# A nanobody against an Arthrobacter monooxygenase

The target was a monooxygenase from Arthrobacter, possibly just one domain of it, and the binder was a 125-residue nanobody.

Target sequence: MLNLVIFDFPFEGPFGAEMATAFAPLAAEIDKQPGLIWKVWTEKPGEKAAGGVYLFADAAAADDFIELHSARLESLGVKGVAINQHEVNEPLTAITNASLSRD

Starting nanobody: QVQLQESGGGLVQAGGSLRLSCAASGGTVDTYNMGWFRQAPGKEREFVAASIFLLGITYYADSVRGRFTISRDNAKNTVYLEMNSLKPEDTAVYYCAAAAGFRGFGTKPEYYDFWGQGTQVTVSS

The two are predicted to dock like this:
């Protein structure tokens, strides 16, 4: 069953194109994560926050990523990370035209 | 508490290259936001480069982008600043710094908790 993971955390910048340049190598590594279908990178520059929405092929892949990424963030001393994990209602999502598979 | 010691500064002609080293002890460079700053006489410390090596990401000040490279050697627990195409305006004392906690890339000195003593780089015209 598809699993959606939402990360949100305090982030002081940079944002936009400058963030994209700086974080491109991390994006390339995240794209190799086992079971990842896609990630949407999110930001709130005015509220000093950033994050991502991840779609995983199953709960095991989502759990593995959360464990790995949370351990990495903990070793970096990151504070205020919010993580939410949900199953996907695939019939309703198909009606609203979201991609649920990798090309 | 991580302790930082810079080395590798010196006198170099414009257009030349230098590599600065920052040896760390009491903590692993991979778990910090590692940064390089510089301070010219009569000026405030300015941001040069930073990396969060555990995430494989780096960020450079516009004035050094394309000329300077930040890197590390985990076996030696050492951070480097490779400086190429040096200019007289690069003359400064260079400082290595470390910040605990990820908050993006901190470009202000007050974001960093631990500092080295600095190494002088002088670029002659």
């Amino acid at each position: 069953m598809l699993n959606l993971v939402i990360f949100d955390f305090p982030f002081e910048g940079p944002f936009g194109a400058e963030m994209a340049t700086a974080f491109a190598p991390l994006a390339a590594e995240i794209d190799k994560q086992p079971g990842l279908i896609w990630k949407v990178w999110t930001e709130k520059p005015g509220e000093k926050a950033a994050g991502g929405v991840y779609l995983f092929a199953d709960a095991a892949a989502a759990d593995d990523f959360i464990e790995l990424h949370s351990a990495r963030l903990e070793s970096l001393g990151v504070k205020g990370v919010a993580i939410n994990q949900h199953e996907v209602n695939e019939p309703l999502t198909a009606i609203t035209n979201a991609s649920l598979s990798r090309d | 508490q991580v302790q930082l010691q810079e080395s590798g500064g010196g006198l170099v002609q414009a257009g030349g290259s230098l590599r600065l080293s920052c040896a760390a002890s009491g903590g692993t460079v991979d778990t910090y936001n590692m940064g390089w700053f510089r301070q010219a006489p009569g000026k405030e410390r300015e941001f040069v480069a930073a990396s969060i090596f555990l995430l494989g990401i780096t960020y450079y000040a516009d004035s050094v982008r394309g000329r300077f490279t930040i890197s590390r050697d985990n076996a030696k627990n050492t951070v480097y600043l490779e400086m190429n195409s040096l200019k007289p305006e690069d003359t400064a004392v260079y400082y290595c710094a470390a910040a605990a906690g990820f908050r993006g890339f901190g470009t202000k000195p007050e974001y960093y908790d631990f500092w080295g003593q600095g190494t002088q780089v002088t670029v002659s015209s």

Residues are numbered sequentially along each chain, not by an antibody scheme. Every structure and binding outcome here came from computational prediction, and none from an experiment.

The starting design lay across two target helices and the neighbouring loops. From CDR1, T31 rested on the target's S75. In CDR2, I52 met the target's L76, while L54 and L55 lay against both R72 and L76. The binder's I57 touched the target's F23, and its Y59 rested on P14 and hydrogen-bonded to E18. Framework residue D62 sat near E18 too, despite their shared negative charge.

In CDR3, F102 nestled against the target's F11, F23 and V78 and made a backbone hydrogen bond with L76. The backbones of R103 and F105 paired with the target's E12 and G13 respectively. F105 also covered P14 and F23, and Y111 hydrogen-bonded to E12.

Each variant was built on the template, meaning the best design up to that point, and compared with it.

## L55F

The L55F variant's predicted grip on the target was looser than before. Leucine had fitted against the target's R72 and L76, whereas the variant could not be placed with confidence. Phenylalanine is also hydrophobic, so its larger, rigid ring may have been the difficulty. The template stayed.

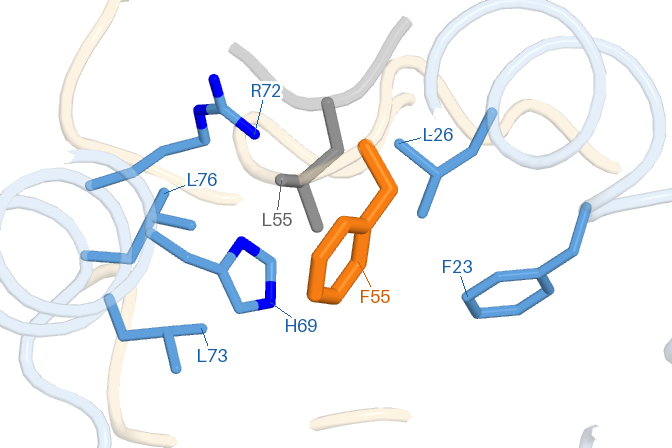
L55F, overlaid on the earlier pose near the target's R72 and L76, with the old side chain gray, the new one orange and target residues blue. Dashes in these pictures mark polar contacts in a single prediction; a bond that most other predictions lack is treated as absent in the text.

## T31R and R103P

For T31R with R103P, the computed verdict was worse binding. T31 had touched the target's S75, and R103 had paired backbones with E12. Proline has no backbone NH to donate, but with two changes and no reliable pose, neither could be blamed. Both were dropped.

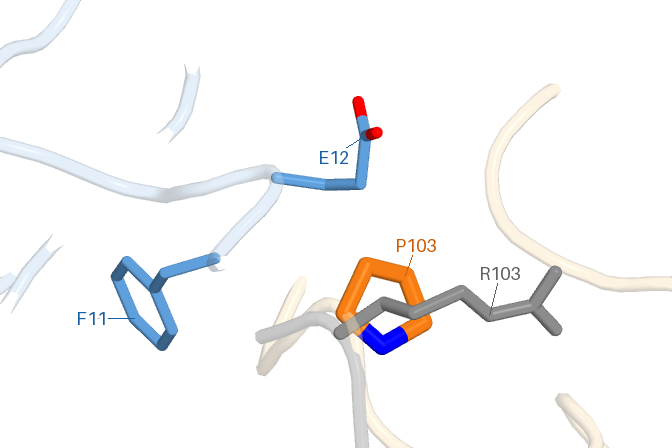
R103P beside the target's F11 and E12.

## L54Y and R103Y

Frankly, the L54Y and R103Y mutant looked like a step backward in the prediction. Bulky tyrosines replaced a leucine lying on the target's R72 and L76 and an arginine lying on E12. Either ring might have fitted poorly, but the pose was too uncertain to tell, and neither was kept.

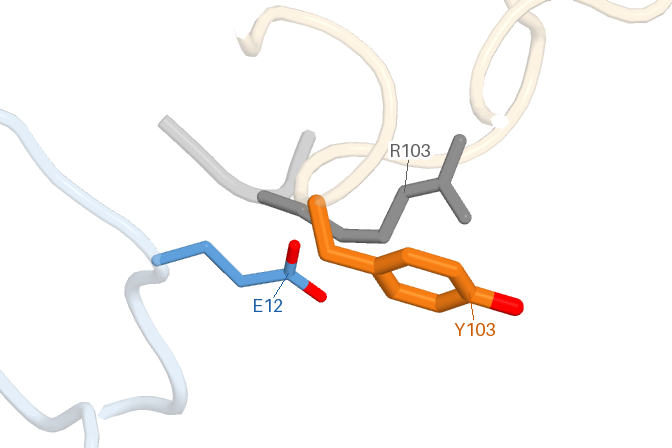
R103Y, overlaid on the earlier pose near the target's E12.

## A100F, F102D and R103P

Predicted affinity improved with A100F, F102D and R103P together. Where alanine had only grazed the target's L76, F100 lay against L76 and G77. Positions 102 and 103 roughly traded roles. P103 settled among the target's F9, F11, L73 and V78, taking over much of the hydrophobic surface that F102 had used. D102 turned to E12 and hydrogen-bonded to its backbone, despite their like charges. Elsewhere, the binder's Y59 lost its hold on P14.

Proline at 103 had failed in different company, which suggested that the loop worked as a unit. No single change could take the credit, and all three entered the template.

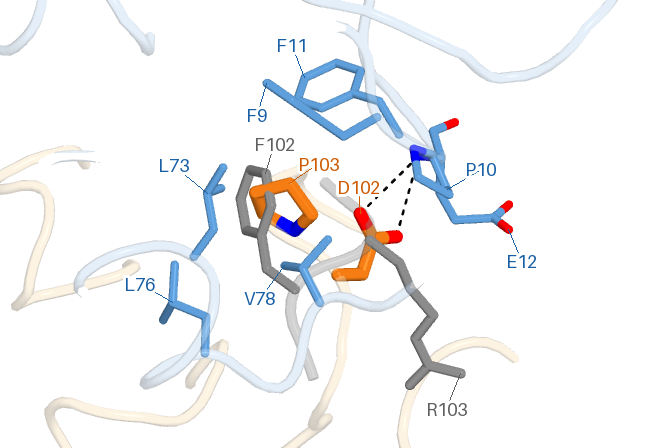
F102D and R103P with the target's F9, F11, E12, L73 and V78.

## D102L

With D102L, the binder was expected to bind far less avidly. Leucine removed the charge conflict with the target's E12, but its side chain could not hydrogen-bond to that residue's backbone. No dependable pose emerged. In this version of the loop, the polar contact seemed worth more than the repulsion cost, and aspartate stayed.

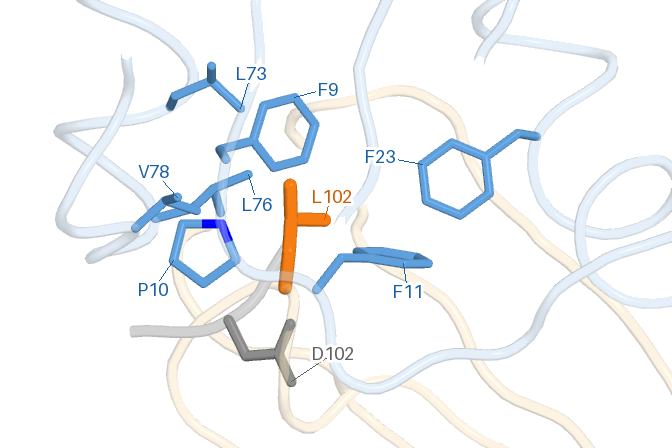
D102L near the target's F9, P10, F11 and V78.

## I57L

Relative to the template, modelled binding deteriorated sharply with I57L. Isoleucine had rested on the target's A22 and F23, and the variant found no convincing placement. Leucine is the same size but branches one carbon farther from the backbone, so shape may have mattered here. It was discarded.

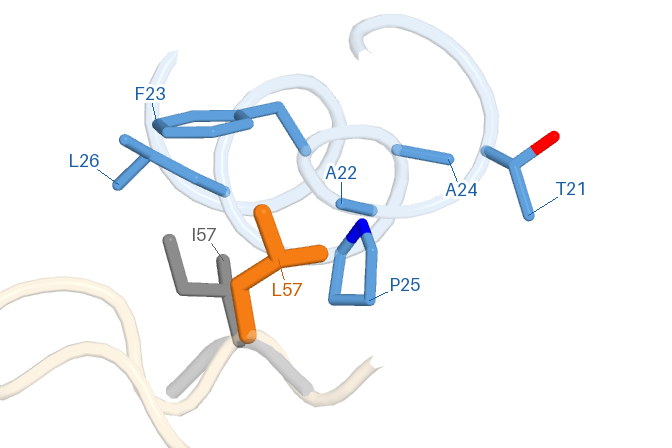
I57L, overlaid on the earlier pose near the target's A22 and F23.

## T31R and I57V

The variant carrying T31R and I57V had a much looser predicted grip. It put a long, charged side chain where threonine had met the target's S75, and trimmed a carbon from the residue on A22 and F23. Without a trustworthy pose, the effects could not be separated. The template was unchanged.

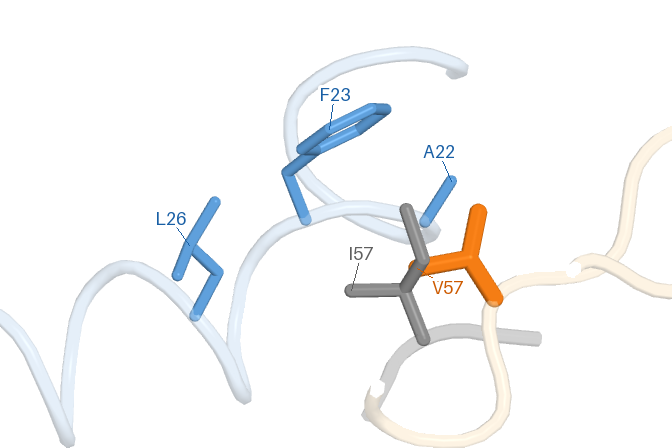
I57V beside the target's A22, F23 and L26.

## T31R, I57V and T58S

The computed verdict on T31R, I57V and T58S was far worse binding. This repeated the previous pair and removed a methyl group from T58, which had only brushed the target's A22. Serine did not rescue the combination. The pose remained uncertain, and the variant was set aside.

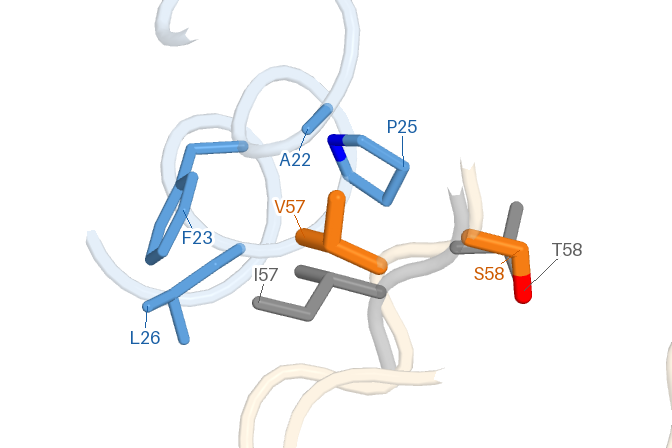
I57V and T58S, overlaid on the earlier pose near the target's A22 and F23.

## T31R and N33V

The T31R and N33V mutant looked like a real improvement in the prediction. R31 kept threonine's contact with the target's S75 and added a hydrogen bond to its backbone. Arginine suits such a spot, since carbonyls near the end of a helix are often free to accept hydrogen bonds.

Position 33 had no lasting target contact as either residue. Since R31 had failed in other combinations, valine may have helped indirectly by shaping the loops, though this was not isolated. Both changes were carried forward.

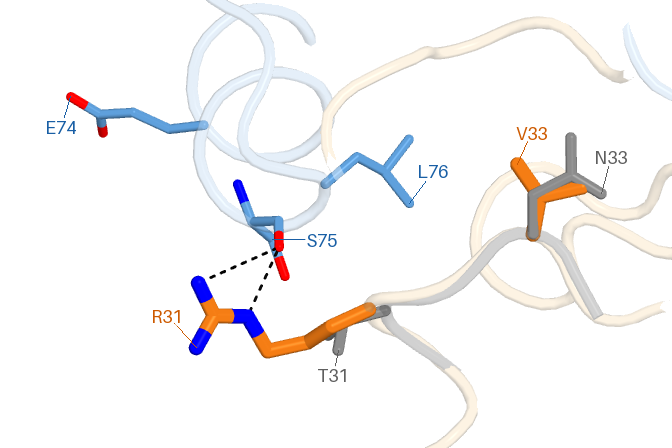
T31R and N33V with the target's E74, S75 and L76.

## D102H

Predicted affinity was compromised by D102H. In this template, aspartate lay against the target's F11 and E12 and bonded to the E12 backbone, whereas histidine hardly reached E12. The binder's P103 gained a backbone bond with E12 but left F9 and L73, and I57 came away from A22. Swapping aspartate apparently shifted the neighbouring proline out of its hydrophobic seat, so D102 was retained.

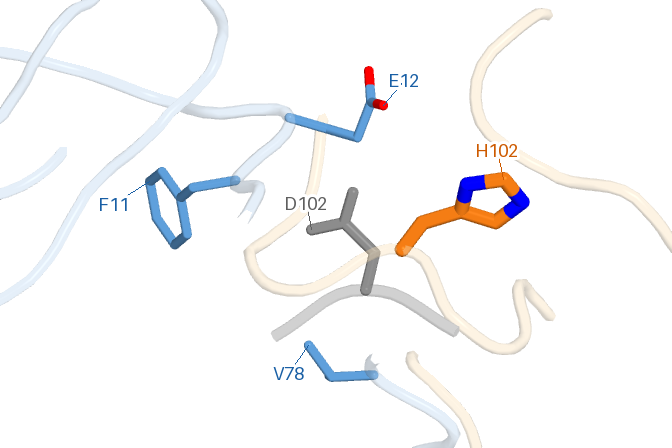
D102H near the target's F11, E12 and V78.

## T58S and K108P

With T58S and K108P, the prediction was for more avid binding. Serine skimmed the target's A22 just as threonine had, and position 108 made no steady target contact before or after. The contacts therefore did not explain the gain. Proline might have stiffened CDR3, but that remained a guess. Both changes joined the template.

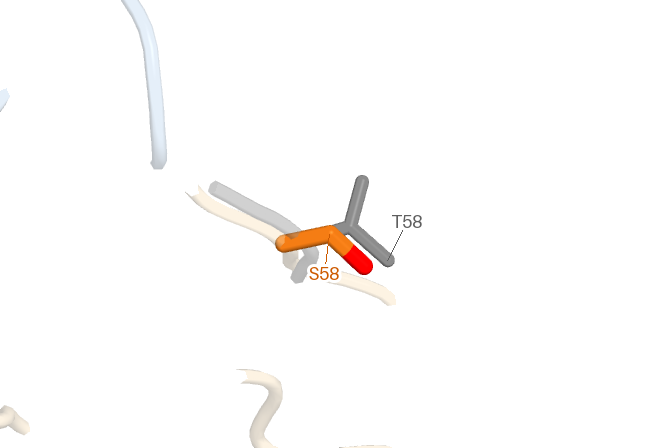
T58S, with no target residue close enough to be drawn.

## R31T, L55F and P103R

Against the template, modelled binding fell steeply with R31T, L55F and P103R. The changes took away the arginine bonded to the target's S75, enlarged the leucine on R72 and L76, and replaced the proline among F9, L73 and V78 with a charged residue. Any could have contributed, and the variant had no credible pose. None was kept.

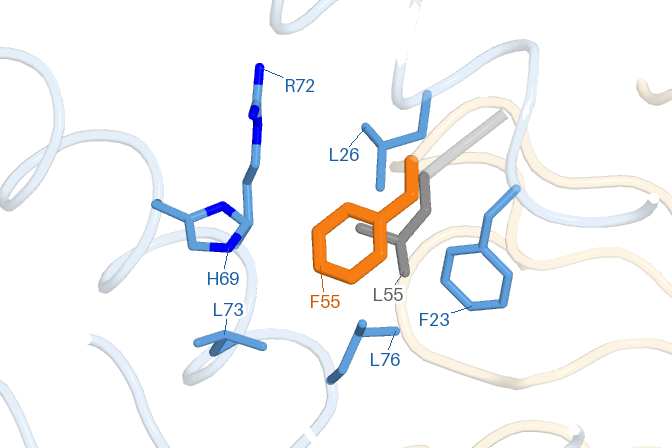
L55F with the target's H69, R72, L73 and L76.

## I57V

The I57V variant's predicted grip was tighter than before. Valine still covered the target's A22 and F23, while nearby contacts shifted: the binder's Y59 moved from T21 to P14, and F105 from A22 to F23. Unlike leucine, valine keeps isoleucine's branch next to the backbone, and its smaller size may have let these aromatics settle.

The same change had appeared in two failed variants on an earlier template, so its value seemed to depend on its surroundings. Here it acted alone, and it was adopted.

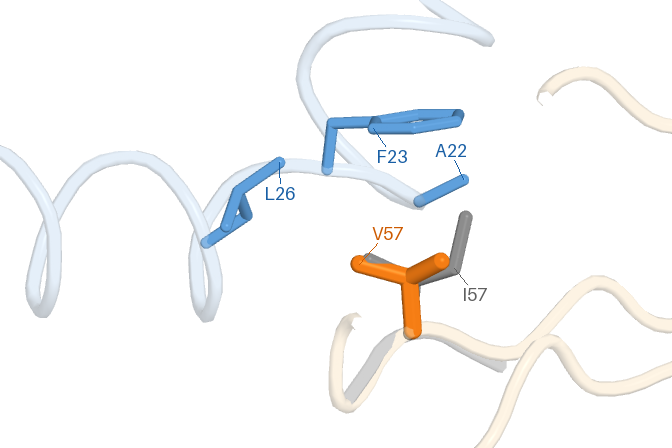
I57V with the target's A22, F23 and L26.

## R31K and G101Y

For R31K with G101Y, the computed verdict was much weaker binding, with no reliable pose. Lysine kept the charge at 31 but lacked arginine's broad hydrogen-bonding head for the target's S75. G101 had paired backbones with L76, a close approach that a tyrosine could plausibly obstruct. Neither change was kept.

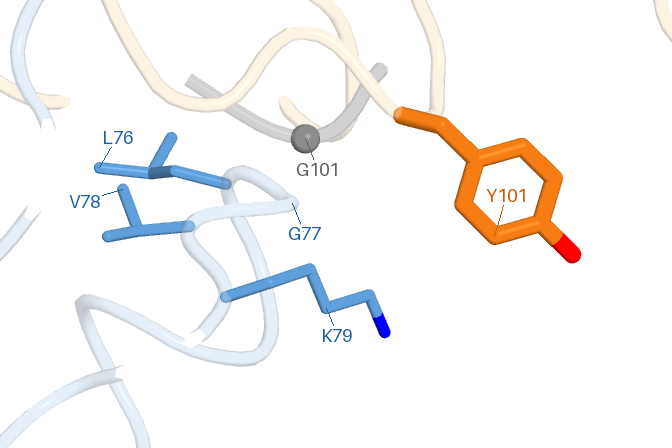
G101Y near the target's L76, G77, V78 and K79.

## S58V and F100Y

The S58V and F100Y mutant looked like a setback in the prediction. Valine only grazed the target's T21 and A22, and tyrosine covered L76 and G77 as phenylalanine had. The binder's R31 gained packing on S75, but Y59 left P14 and F105 slid from F23 to A22. This undid much of the shift seen with I57V, which may explain the decline. The template held.

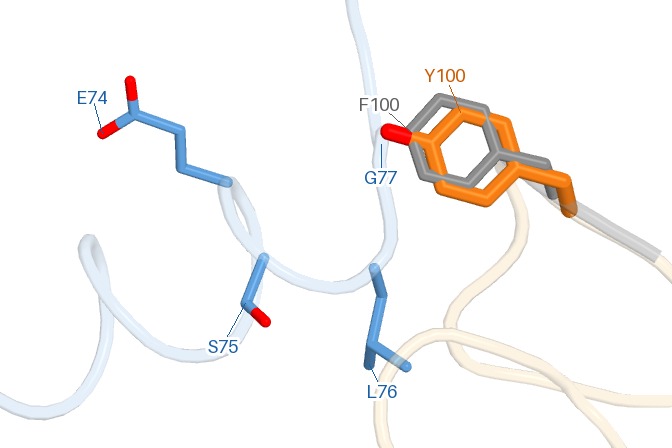
F100Y beside the target's S75, L76 and G77.

## L55K, G101L and D102I

Predicted affinity was badly compromised by L55K, G101L and D102I. Lysine brought a positive charge to a position facing the target's R72, leucine added bulk at the backbone pairing with L76, and isoleucine removed the carboxylate beside the E12 backbone. Each was a plausible liability, but no dependable pose distinguished them. All were dropped.

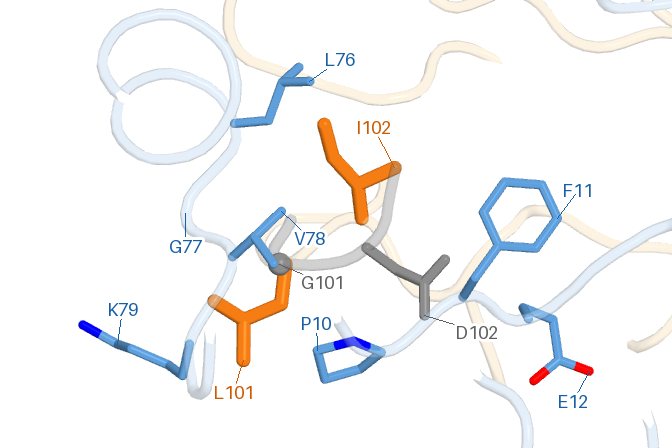
G101L and D102I, overlaid on the earlier pose near the target's F11, E12, L76 and V78.

## R31N and P103R

With R31N and P103R, the binder was expected to hold the target far less well. The shorter asparagine lost the hydrogen bond to the target's S75 and barely reached S75 and L76. R103 returned to E12, as in the starting design, and gave up proline's contacts with F9, L73 and V78.

The binder's V57 picked up L26, but F100 lost L76 and G77, and Y59 lost P14. With aspartate at 102, there was no longer a phenylalanine to fill in on the hydrophobic patch, which probably contributed. The variant was rejected.

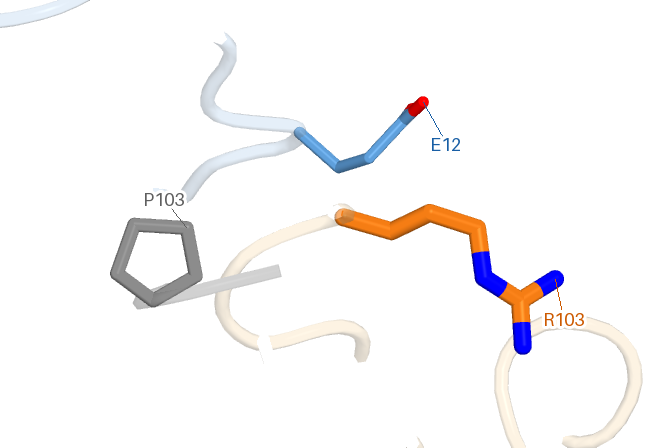
P103R near the target's E12, with the old binder overlaid on the new pose.

## G106S

Compared with the template, modelled binding deteriorated with G106S. Serine pressed against the target's E12, which glycine had only brushed. However, the binder's D102 lost F11, Y59 lost P14, and F105 again moved from F23 to A22. Even a small side chain seemed to nudge the loop away from more useful contacts, and glycine stayed.

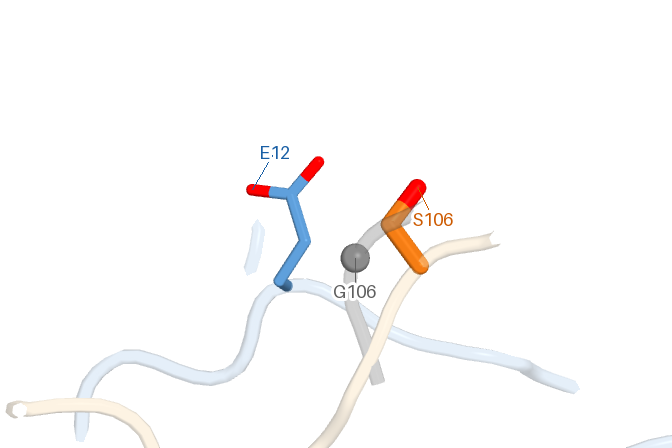
G106S beside the target's E12.

## R31N and G104I

The variant with R31N and G104I had a far looser predicted grip and could not be confidently placed. It again removed the arginine bonded to the target's S75. It also put a branched side chain where glycine had skimmed F11, E12 and G13, possibly crowding that loop. Both changes were discarded.

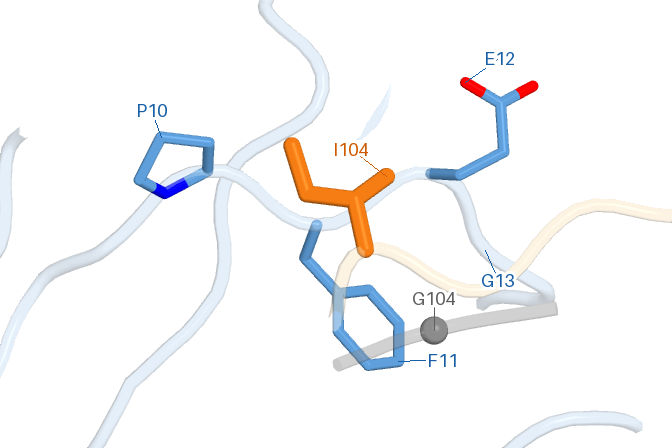
G104I, overlaid on the earlier pose near the target's F11, E12 and G13.

## The final design

The best design was the template that resulted from I57V alone. It carried T31R, N33V, I57V, T58S, A100F, F102D, R103P and K108P. Its predicted binding was far better than that of the start, and its interface was modelled with confidence.

Final nanobody: QVQLQESGGGLVQAGGSLRLSCAASGGTVDRYVMGWFRQAPGKEREFVAASIFLLGVSYYADSVRGRFTISRDNAKNTVYLEMNSLKPEDTAVYYCAAAFGDPGFGTPPEYYDFWGQGTQVTVSS

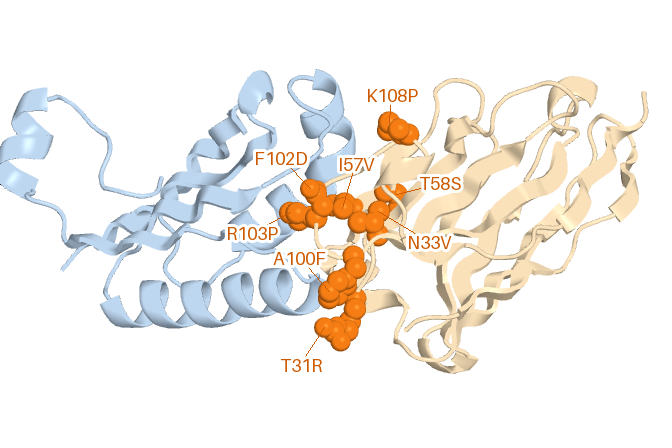
The whole final complex, with the target pale blue, the binder pale orange and side chains that differ from the start as orange spheres.

## What this target wants from a binder

The predictions favored hydrophobic side chains of well-matched shape on the target's helices. The binder's I52, L54 and L55 gathered around L76, the two leucines also met R72, and F100 covered L76 and G77. Valine at 57 suited A22 and F23 in the final setting. Y59 on P14 and F105 on F23 also appeared valuable, since both contacts were lost in two weaker variants.

In CDR3, the favored arrangement was proline at 103 against the target's F9, L73 and V78, with aspartate at 102 bonded to the E12 backbone. Other backbone bonds came from R31 to S75, G101 to L76 and F105 to G13, while Y59 and Y111 hydrogen-bonded to E18 and E12. V33, S58 and P108 arrived in successful pairs but had no clear role at the interface.

The predictions argued against phenylalanine at 55, leucine at 57, and replacing D102 merely to relieve its like-charge pairing. They also favored keeping R31, P103 and the glycines at 101, 104 and 106, although only the last of these was replaced on its own. Because T31R, I57V and R103P each appeared in both losing and winning variants, they were best understood as preferences that depended on the rest of the binder.